Designing a minibinder against the PUA-like domain of rRNA small subunit methyltransferase F

The site on this target, the RNA-binding PUA-like domain of rRNA small subunit methyltransferase F, posed a mixed chemical problem. Hydrophobic side chains lay among amides, hydroxyls and exposed backbone, beside a loop rich in lysine and arginine. A binder had to cover the greasy parts while giving partners to the polar groups it buried.

Target sequence: MRAFILKYLRDRFSIQKKIFSNYSFIIKGEKIWIVYKDVLEKNLDGLNIESVGLLFGRYFKRQERFKPTTNALQIFGRYATKNIVELNEKEKDMYIKGYDLEKKLNLEEGYVIIKFKNDILGCGLYRNGKIKNQIPKARKIF

Starting 81-residue binder: MDKRAKIIRDVIKKLGKKYGDENLLKIGEKVGIKAAFVLRHLPERSPTALLIQVMEMFKDVSGEYLPMEAYEELEKKLASQ

Modelled complex:
């Protein structure tokens, strides 16, 4: 799984595998967690990876597709040089409100890194002149 | 723990106290720890980017979407940092 994830990140975003040398990936079902290697070298008795790690992505076995999380792209997207979508202020405002964006780009279909000025905001799904928003929406409790 | 991570934890926990929801207290602790993890690794982060991360962290921890009341309070408090 580690080799697959690193190959995907290199092929899709040009993020080099050396960036992850101090991290381990832990797979639990479809969920892929990232954790510092030195945390794993300490006594993990009674520790749950979900308590000390960060959700990095999901692997959908049926579709053979990896989906990175917003957290993964916000942390590691600064090392990317490919498939980055830069938003203007109006587009950024729409994106943070959870709207899809109409934006025709010369990019391969798939997950993209959403950027506004110096901020990596998260993940989008580019397909057919459209960026589908991947931000989980807030909701009213009632 | 980073001041912003404490703010995130405390806003979620305050909501739990307001509605008598003990599960929100536990969720607030977990989200706070994950926010501290992120902020230790990349401390230079805009309030907007951090708020998007909190929405995802909350969903990841709880399986539910972040309540709008918490979103609105975090938006205000993080912008003043």
């Amino acid at each position: 799984m580690r080799a697959f994830i690193l190959k995907y990140l290199r092929d899709r975003f040009s993020i080099q595998k050396k960036i992850f040398s101090n991290y381990s990936f832990i797979i639990k079902g479809e969920k892929i967690w990232i954790v510092y290697k030195d945390v794993l070298e300490k006594n993990l008795d009674g520790l749950n990876i979900e308590s000390v790690g960060l959700l990095f992505g999901r692997y959908f076995k049926r579709q053979e597709r990896f989906k990175p999380t917003t957290n993964a792209l916000q942390i590691f997207g600064r090392y990317a040089t490919k498939n980055i979508v830069e938003l203007n202020e109006k587009e950024k405002d729409m994106y943070i409100k959870g709207y899809d964006l109409e934006k025709k780009l010369n990019l391969e279909e798939g997950y993209v890194i959403i950027k506004f000025k110096n901020d990596i905001l998260g993940c989008g799904l580019y397909r057919n002149g459209k960026i589908k928003n991947q931000i989980p929406k807030a909701r009213k409790i009632f | 723990m980073d001041k912003r991570a404490k703010i995130i934890r405390d806003v979620i926990k305050k909501l739990g106290k307001k509605y008598g929801d003990e599960n929100l207290l536990k969720i607030g602790e977990k989200v706070g720890i994950k926010a501290a993890f992120v902020l230790r690794h990349l401390p230079e982060r805009s309030p907007t980017a951090l708020l998007i991360q909190v929405m995802e962290m909350f969903k990841d921890v709880s399986g539910e979407y972040l309540p709008m009341e918490a979103y609105e309070e975090l938006e205000k408090k993080l912008a003043s940092q």

All structures and binding effects here were computed, not measured, and may be mistaken. Each round edited the parent, meaning the best design up to that point.

1. I33V/L66N changed the binder's Ile33, which grazed target Ser51, and loop residue Leu66, whose backbone hydrogen-bonded to that of target Arg139. Predicted binding was greatly reduced, and the pair was dropped. The binder could not be placed reliably. Both edits removed hydrophobic bulk, which may have supported its own fold.

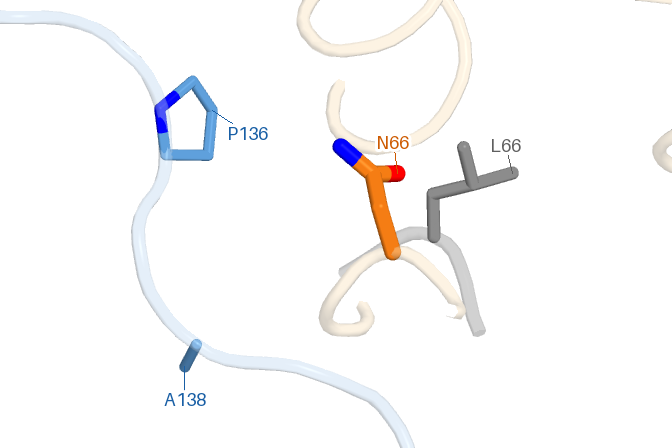
Close-up of L66N near target Pro136 and Ala138, with the old side chain gray, the new one orange and target residues blue. In every panel, a dashed line is a polar contact in that particular model; a bond that most other predictions lack is treated as absent in the text.

2. E56R/Y65F replaced Glu56, which hydrogen-bonded to the side chains and backbone of target Thr70 and Asn71, and Tyr65, which lay along the target loop from Pro136 to Arg139. The pair was expected to hurt badly and was discarded. No dependable complex emerged. Swapping a hydrogen-bond acceptor for a long, positive donor at 56 was the likelier cause, though it was not tested alone.

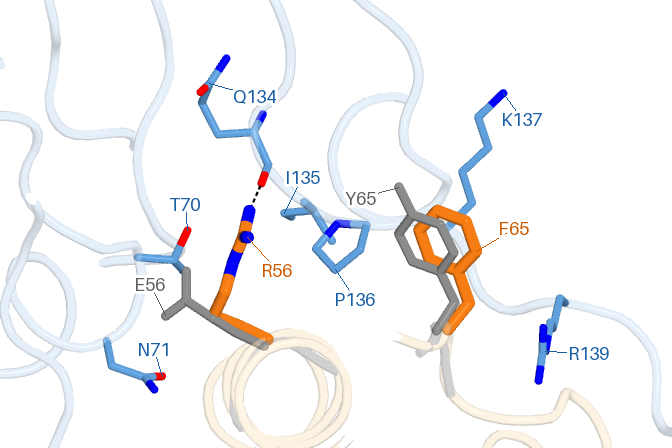
Close-up of E56R/Y65F with target Thr70, Asn71, Gln134 to Lys137 and Arg139.

3. R40L/K59M removed positive charges at Arg40, which brushed target Tyr36, and Lys59, which rested on target Pro136. Predicted binding was reduced, so the parent stayed. The new binding mode was uncertain, and the modest original contacts did not explain the loss.

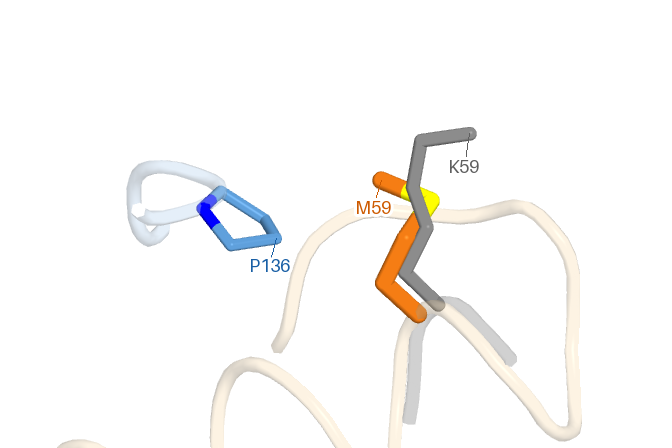
Close-up of K59M beside target Pro136.

4. M57L altered a helix 3 methionine that sat against target Asn71. Predicted binding was essentially unchanged, and the edit was not kept. Leucine made the same contact, suggesting that either nonpolar side chain could fill this space.

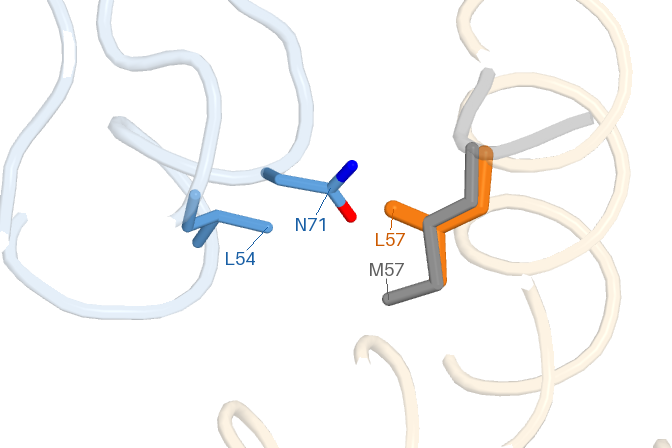
Close-up of M57L with target Leu54 and Asn71.

5. K34R/A49D changed Lys34, which donated hydrogen bonds to the backbone of target Glu50 and Gly53, and Ala49, whose backbone bonded to target Gln74. Predicted binding fell sharply, and both edits were dropped. The complex was too uncertain to interpret. Arginine may have fitted the lysine's site poorly, or Asp49 may have been repelled by nearby target Asp119.

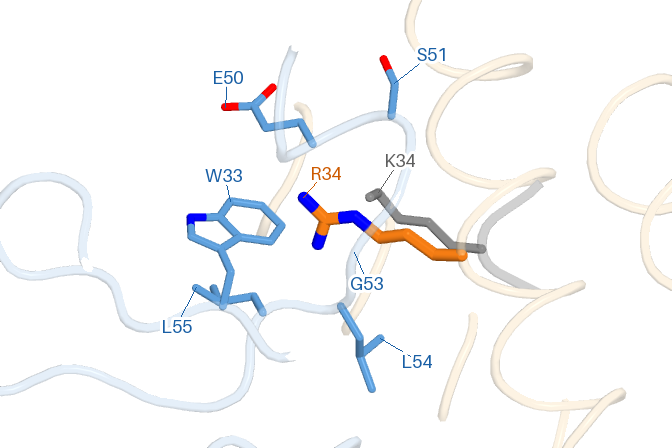
Close-up of K34R with target Trp33, Glu50, Ser51 and Gly53 to Leu55.

6. Q53G/Y65E replaced Gln53, which hydrogen-bonded to target Asn71 and touched Gln74, and Tyr65, on the target's basic loop. Predicted binding was greatly improved, and this became the parent. Gly53 bonded to Asn71 through its backbone, while binder Val38 gained contact with Asn71 and binder His41 a backbone bond to target Arg78. Glu65 lay against target Lys137, Ala138 and Arg139. Glycine may have let the helices settle closer, and glutamate may have suited the positive loop, but their contributions were not separated.

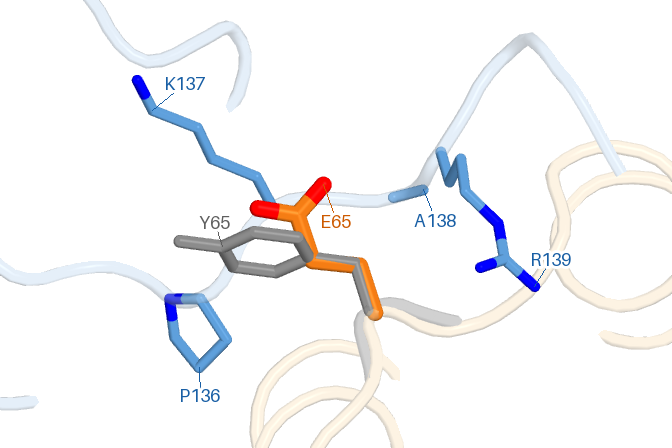
Close-up of Y65E along target Pro136 to Arg139.

7. M57L/M68I edited Met57, against target Asn71, and Met68, which touched target Ala138 and Lys140 and bonded backbone to backbone with Arg139. The pair was expected to help and was carried forward. Leu57 kept its contact, and Ile68 kept the backbone bond while resting on Arg139 and Lys140. Since M57L alone had been neutral on the earlier parent, Ile68 was the likelier contributor, perhaps because its branched side chain steadied the backbone pairing.

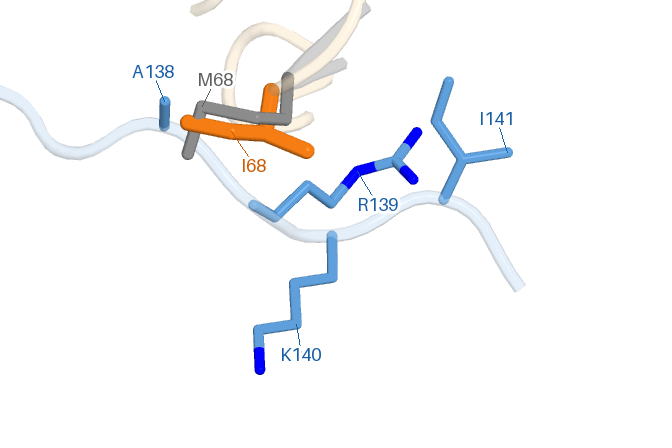
Close-up of M68I with target Ala138 to Ile141.

8. A49V/E65M enlarged Ala49, which met target Gln74 and Asp119, and removed the charge of Glu65, beside target Lys137 and Arg139. Predicted binding was about the same, and the parent stood. Val49 added side-chain contact with Gln74 and Met65 reached target Pro136, but binder Leu42 lost touch with target Arg78. Unless the edits offset each other, a negative charge at 65 was not essential.

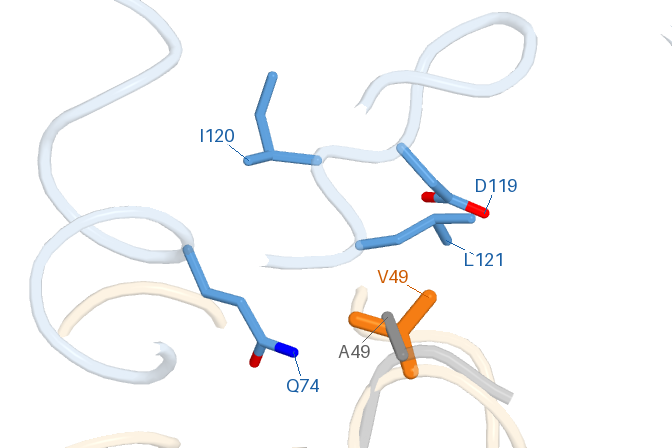
Close-up of A49V with target Gln74 and Asp119 to Leu121.

9. R45M replaced a loop arginine that hydrogen-bonded to target Asn71 and Gln74 and lay against the latter. Predicted binding was improved, making this the new parent. Met45 kept only the packing against Gln74, and binder Glu56 lost its bond to the Asn71 side chain. The arginine's bonds may not have repaid the cost of stripping water from a charge on an already basic target.

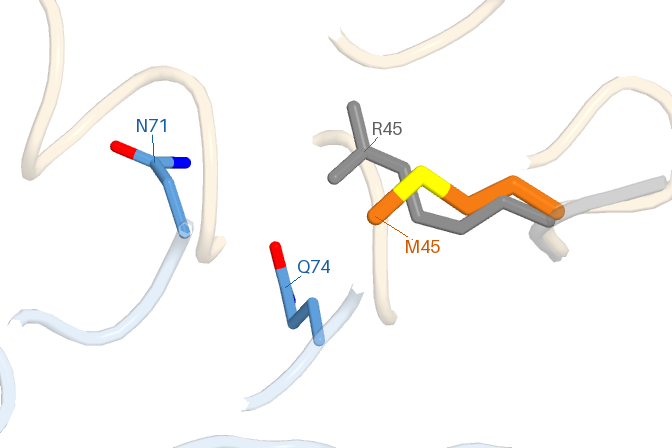
Close-up of R45M with target Asn71 and Gln74.

10. L57K put a charge in place of the leucine that covered target Asn71. The edit was expected to hurt severely and was rejected. Lys57 left Asn71 and only skimmed target Trp33. Binder Gly53 lost its bond to Asn71, and binder Asp60 traded contact with target Leu55 for a salt bridge to Arg58. That bridge apparently could not replace snug nonpolar packing.

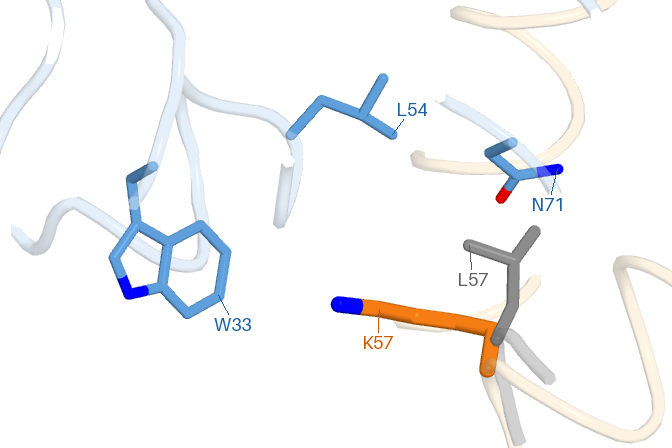
Close-up of L57K with target Trp33, Leu54 and Asn71.

11. F37L/A49M shrank Phe37, which lay on target Tyr36, Leu54 and Ile75, and lengthened Ala49, beside target Gln74 and Asp119. With predicted binding roughly unchanged, neither was adopted. Leu37 touched only target Gly53 and Leu54, while Met49 extended to target Ile120. Gains in one patch may have balanced losses in the other.

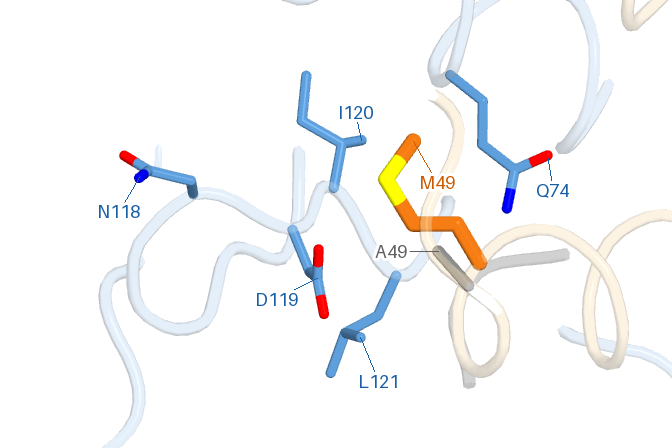
Close-up of A49M with target Gln74 and Asn118 to Leu121.

12. I52F/D60G changed Ile52, nestled against target Leu121 and Ile135, and Asp60, which touched target Leu55. Predicted binding dropped steeply, and the parent was retained. Phe52 kept its neighbors and reached target Ile96, whereas Gly60 made no stable contact. The ring may have crowded the patch, or glycine may have weakened the end of helix 3.

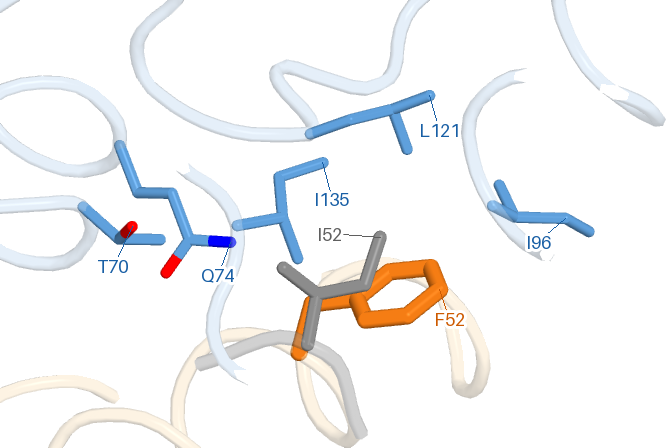
Close-up of I52F with target Thr70, Gln74, Ile96, Leu121 and Ile135.

13. L66F/P67S edited Leu66, backbone-paired with target Arg139, and Pro67, which only grazed that residue. This pair was expected to hurt greatly and was set aside. The backbone bond survived and Ser67 leaned on Arg139, so the local contacts gave little explanation. Losing proline may have loosened the binder's loop.

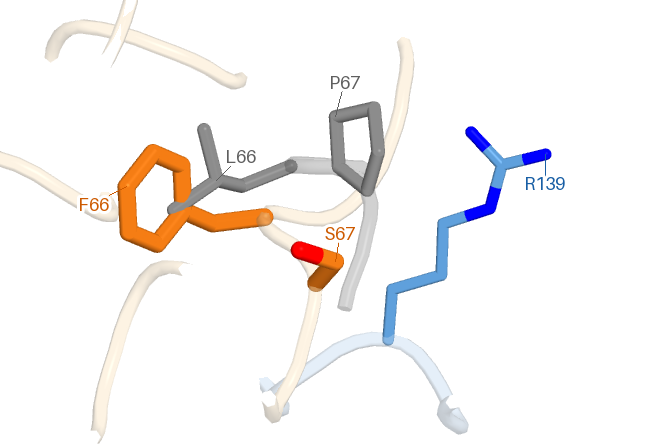
Close-up of L66F/P67S beside target Arg139.

14. L57Y/P67S changed Leu57, against target Asn71, and again Pro67, at the edge of target Arg139. Predicted binding was much reduced, and the edits were dropped. Tyr57 hydrogen-bonded to Asn71, but the backbone bonds from binder Gly53 to Asn71 and binder His41 to target Arg78 disappeared. The ring may have wedged the surfaces apart, although P67S, shared with round 13, was also suspect.

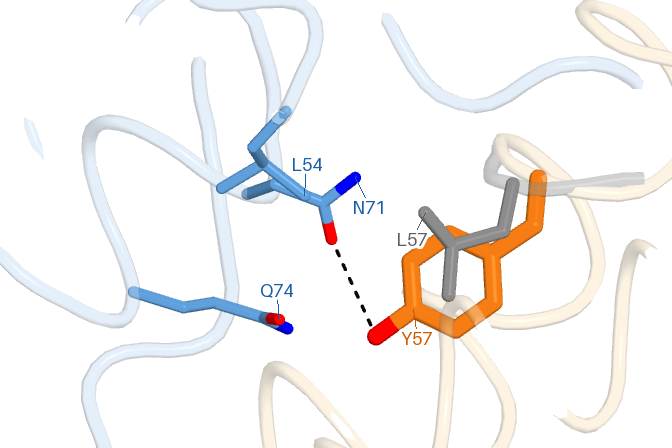
Close-up of L57Y with target Leu54, Asn71 and Gln74.

15. K34E/E56L replaced Lys34, bonded to the backbone of target Glu50 and Gly53, and Glu56, bonded to target Thr70 and the Asn71 backbone. Predicted binding suffered a large loss, leaving the parent in place. Glu34 lay against target Trp33, and Leu56 against target Thr70, Ile135 and Pro136. Neither reproduced the hydrogen bonds, which probably left target backbone groups without partners.

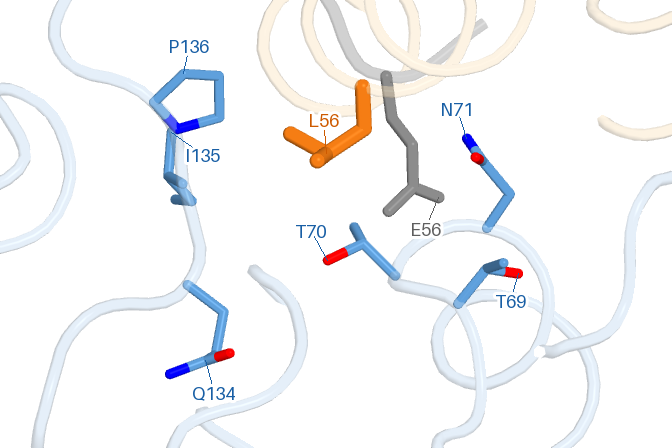
Close-up of E56L with target Thr69 to Asn71 and Gln134 to Pro136.

16. H41L/M55W changed His41, which hydrogen-bonded to target Tyr23 and Tyr36, and Met55, which rested on target Lys137 and Ala138. The pair was expected to hurt and was not kept. Leu41 still touched target Ile75 but lost the tyrosine bonds. Trp55 sat on target Pro136, and binder residues 64, 66 and 68 lost their bonds to target Arg139, perhaps because the large ring displaced the loop.

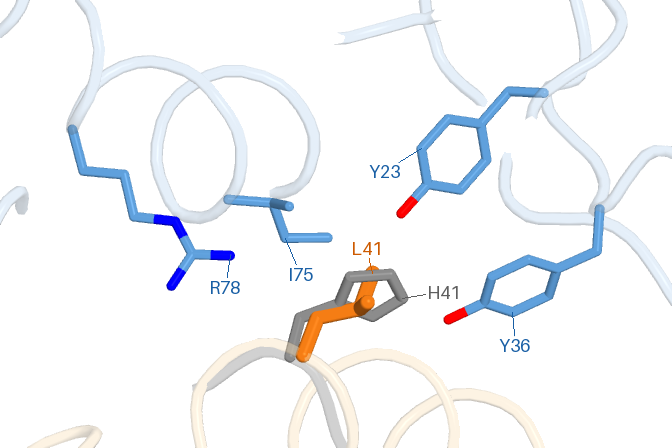
Close-up of H41L with target Tyr23, Tyr36, Ile75 and Arg78.

17. H41G/G53N removed the His41 ring from beside target Tyr23, Tyr36 and Ile75, and added a side chain to Gly53, whose backbone bonded to target Asn71. Predicted binding was strongly reduced, and the pair was rejected. The binder shifted, with Gly41 making only a backbone bond to Tyr23. Asn53 bonded to Asn71 and target Gln74, but binder Lys34 lost its bond to target Glu50. A cavity at 41, added bulk at 53, or both could have been responsible.

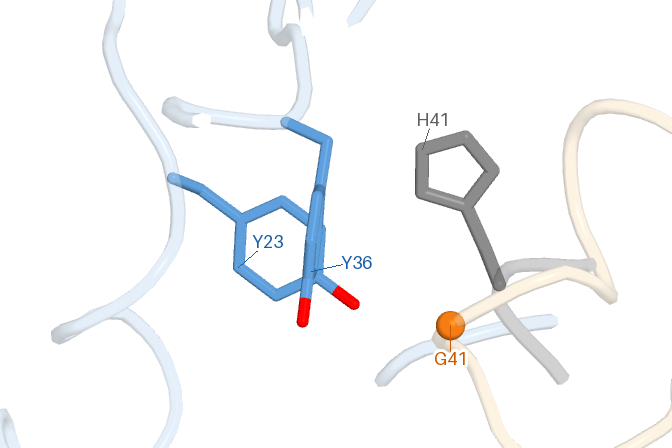
Close-up of H41G with target Tyr23 and Tyr36, with the old binder laid onto the new pose.

The best design overall came from round 9 and carried R45M/Q53G/M57L/Y65E/M68I. Its interface was modelled with confidence, and its predicted binding was greatly improved over the start.

Final binder: MDKRAKIIRDVIKKLGKKYGDENLLKIGEKVGIKAAFVLRHLPEMSPTALLIGVMELFKDVSGEELPIEAYEELEKKLASQ

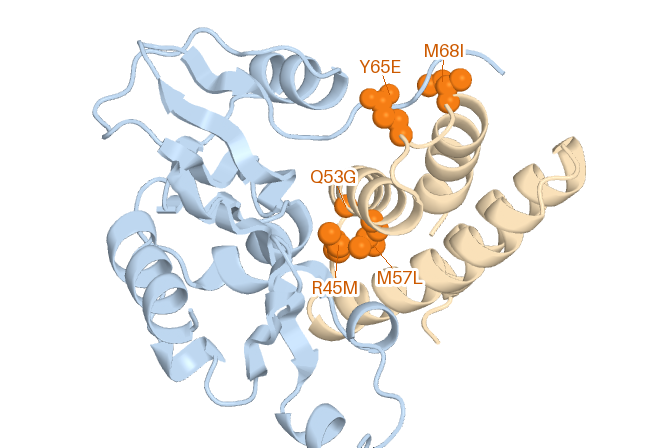
The whole final complex, with the target pale blue, the binder pale orange and side chains that differ from the start as orange spheres.

The predictions favored a binder that kept its polar anchors: Lys34 for the backbone of target Glu50 and Gly53, His41 for target Tyr23 and Tyr36, and Glu56 for target Thr70 and Asn71. Every design that replaced one fared worse, though always alongside another edit. Between the anchors, binder Phe37, Val38 and Leu42 covered the patch around target Leu54 and Ile75, and Ile52 met target Leu121 and Ile135.

Near target Asn71 and Gln74, the predictions favored compact or uncharged binder side chains: methionine at 45, leucine or methionine at 57, and glycine at 53, which arrived together with Glu65. Position 49 tolerated larger nonpolar residues. At target Arg139, the preferred design paired backbones through Leu66 and Ile68 and added a salt bridge from Glu64.

The clearest thing to avoid was lysine at 57. Paired edits also cast doubt on large rings at 52, 55, 57 and 66, aspartate at 49, glycine at 60 and the loss of Pro67. An extra hydrogen bond or salt bridge did not by itself improve predicted binding, and appeared to matter less than a close overall fit.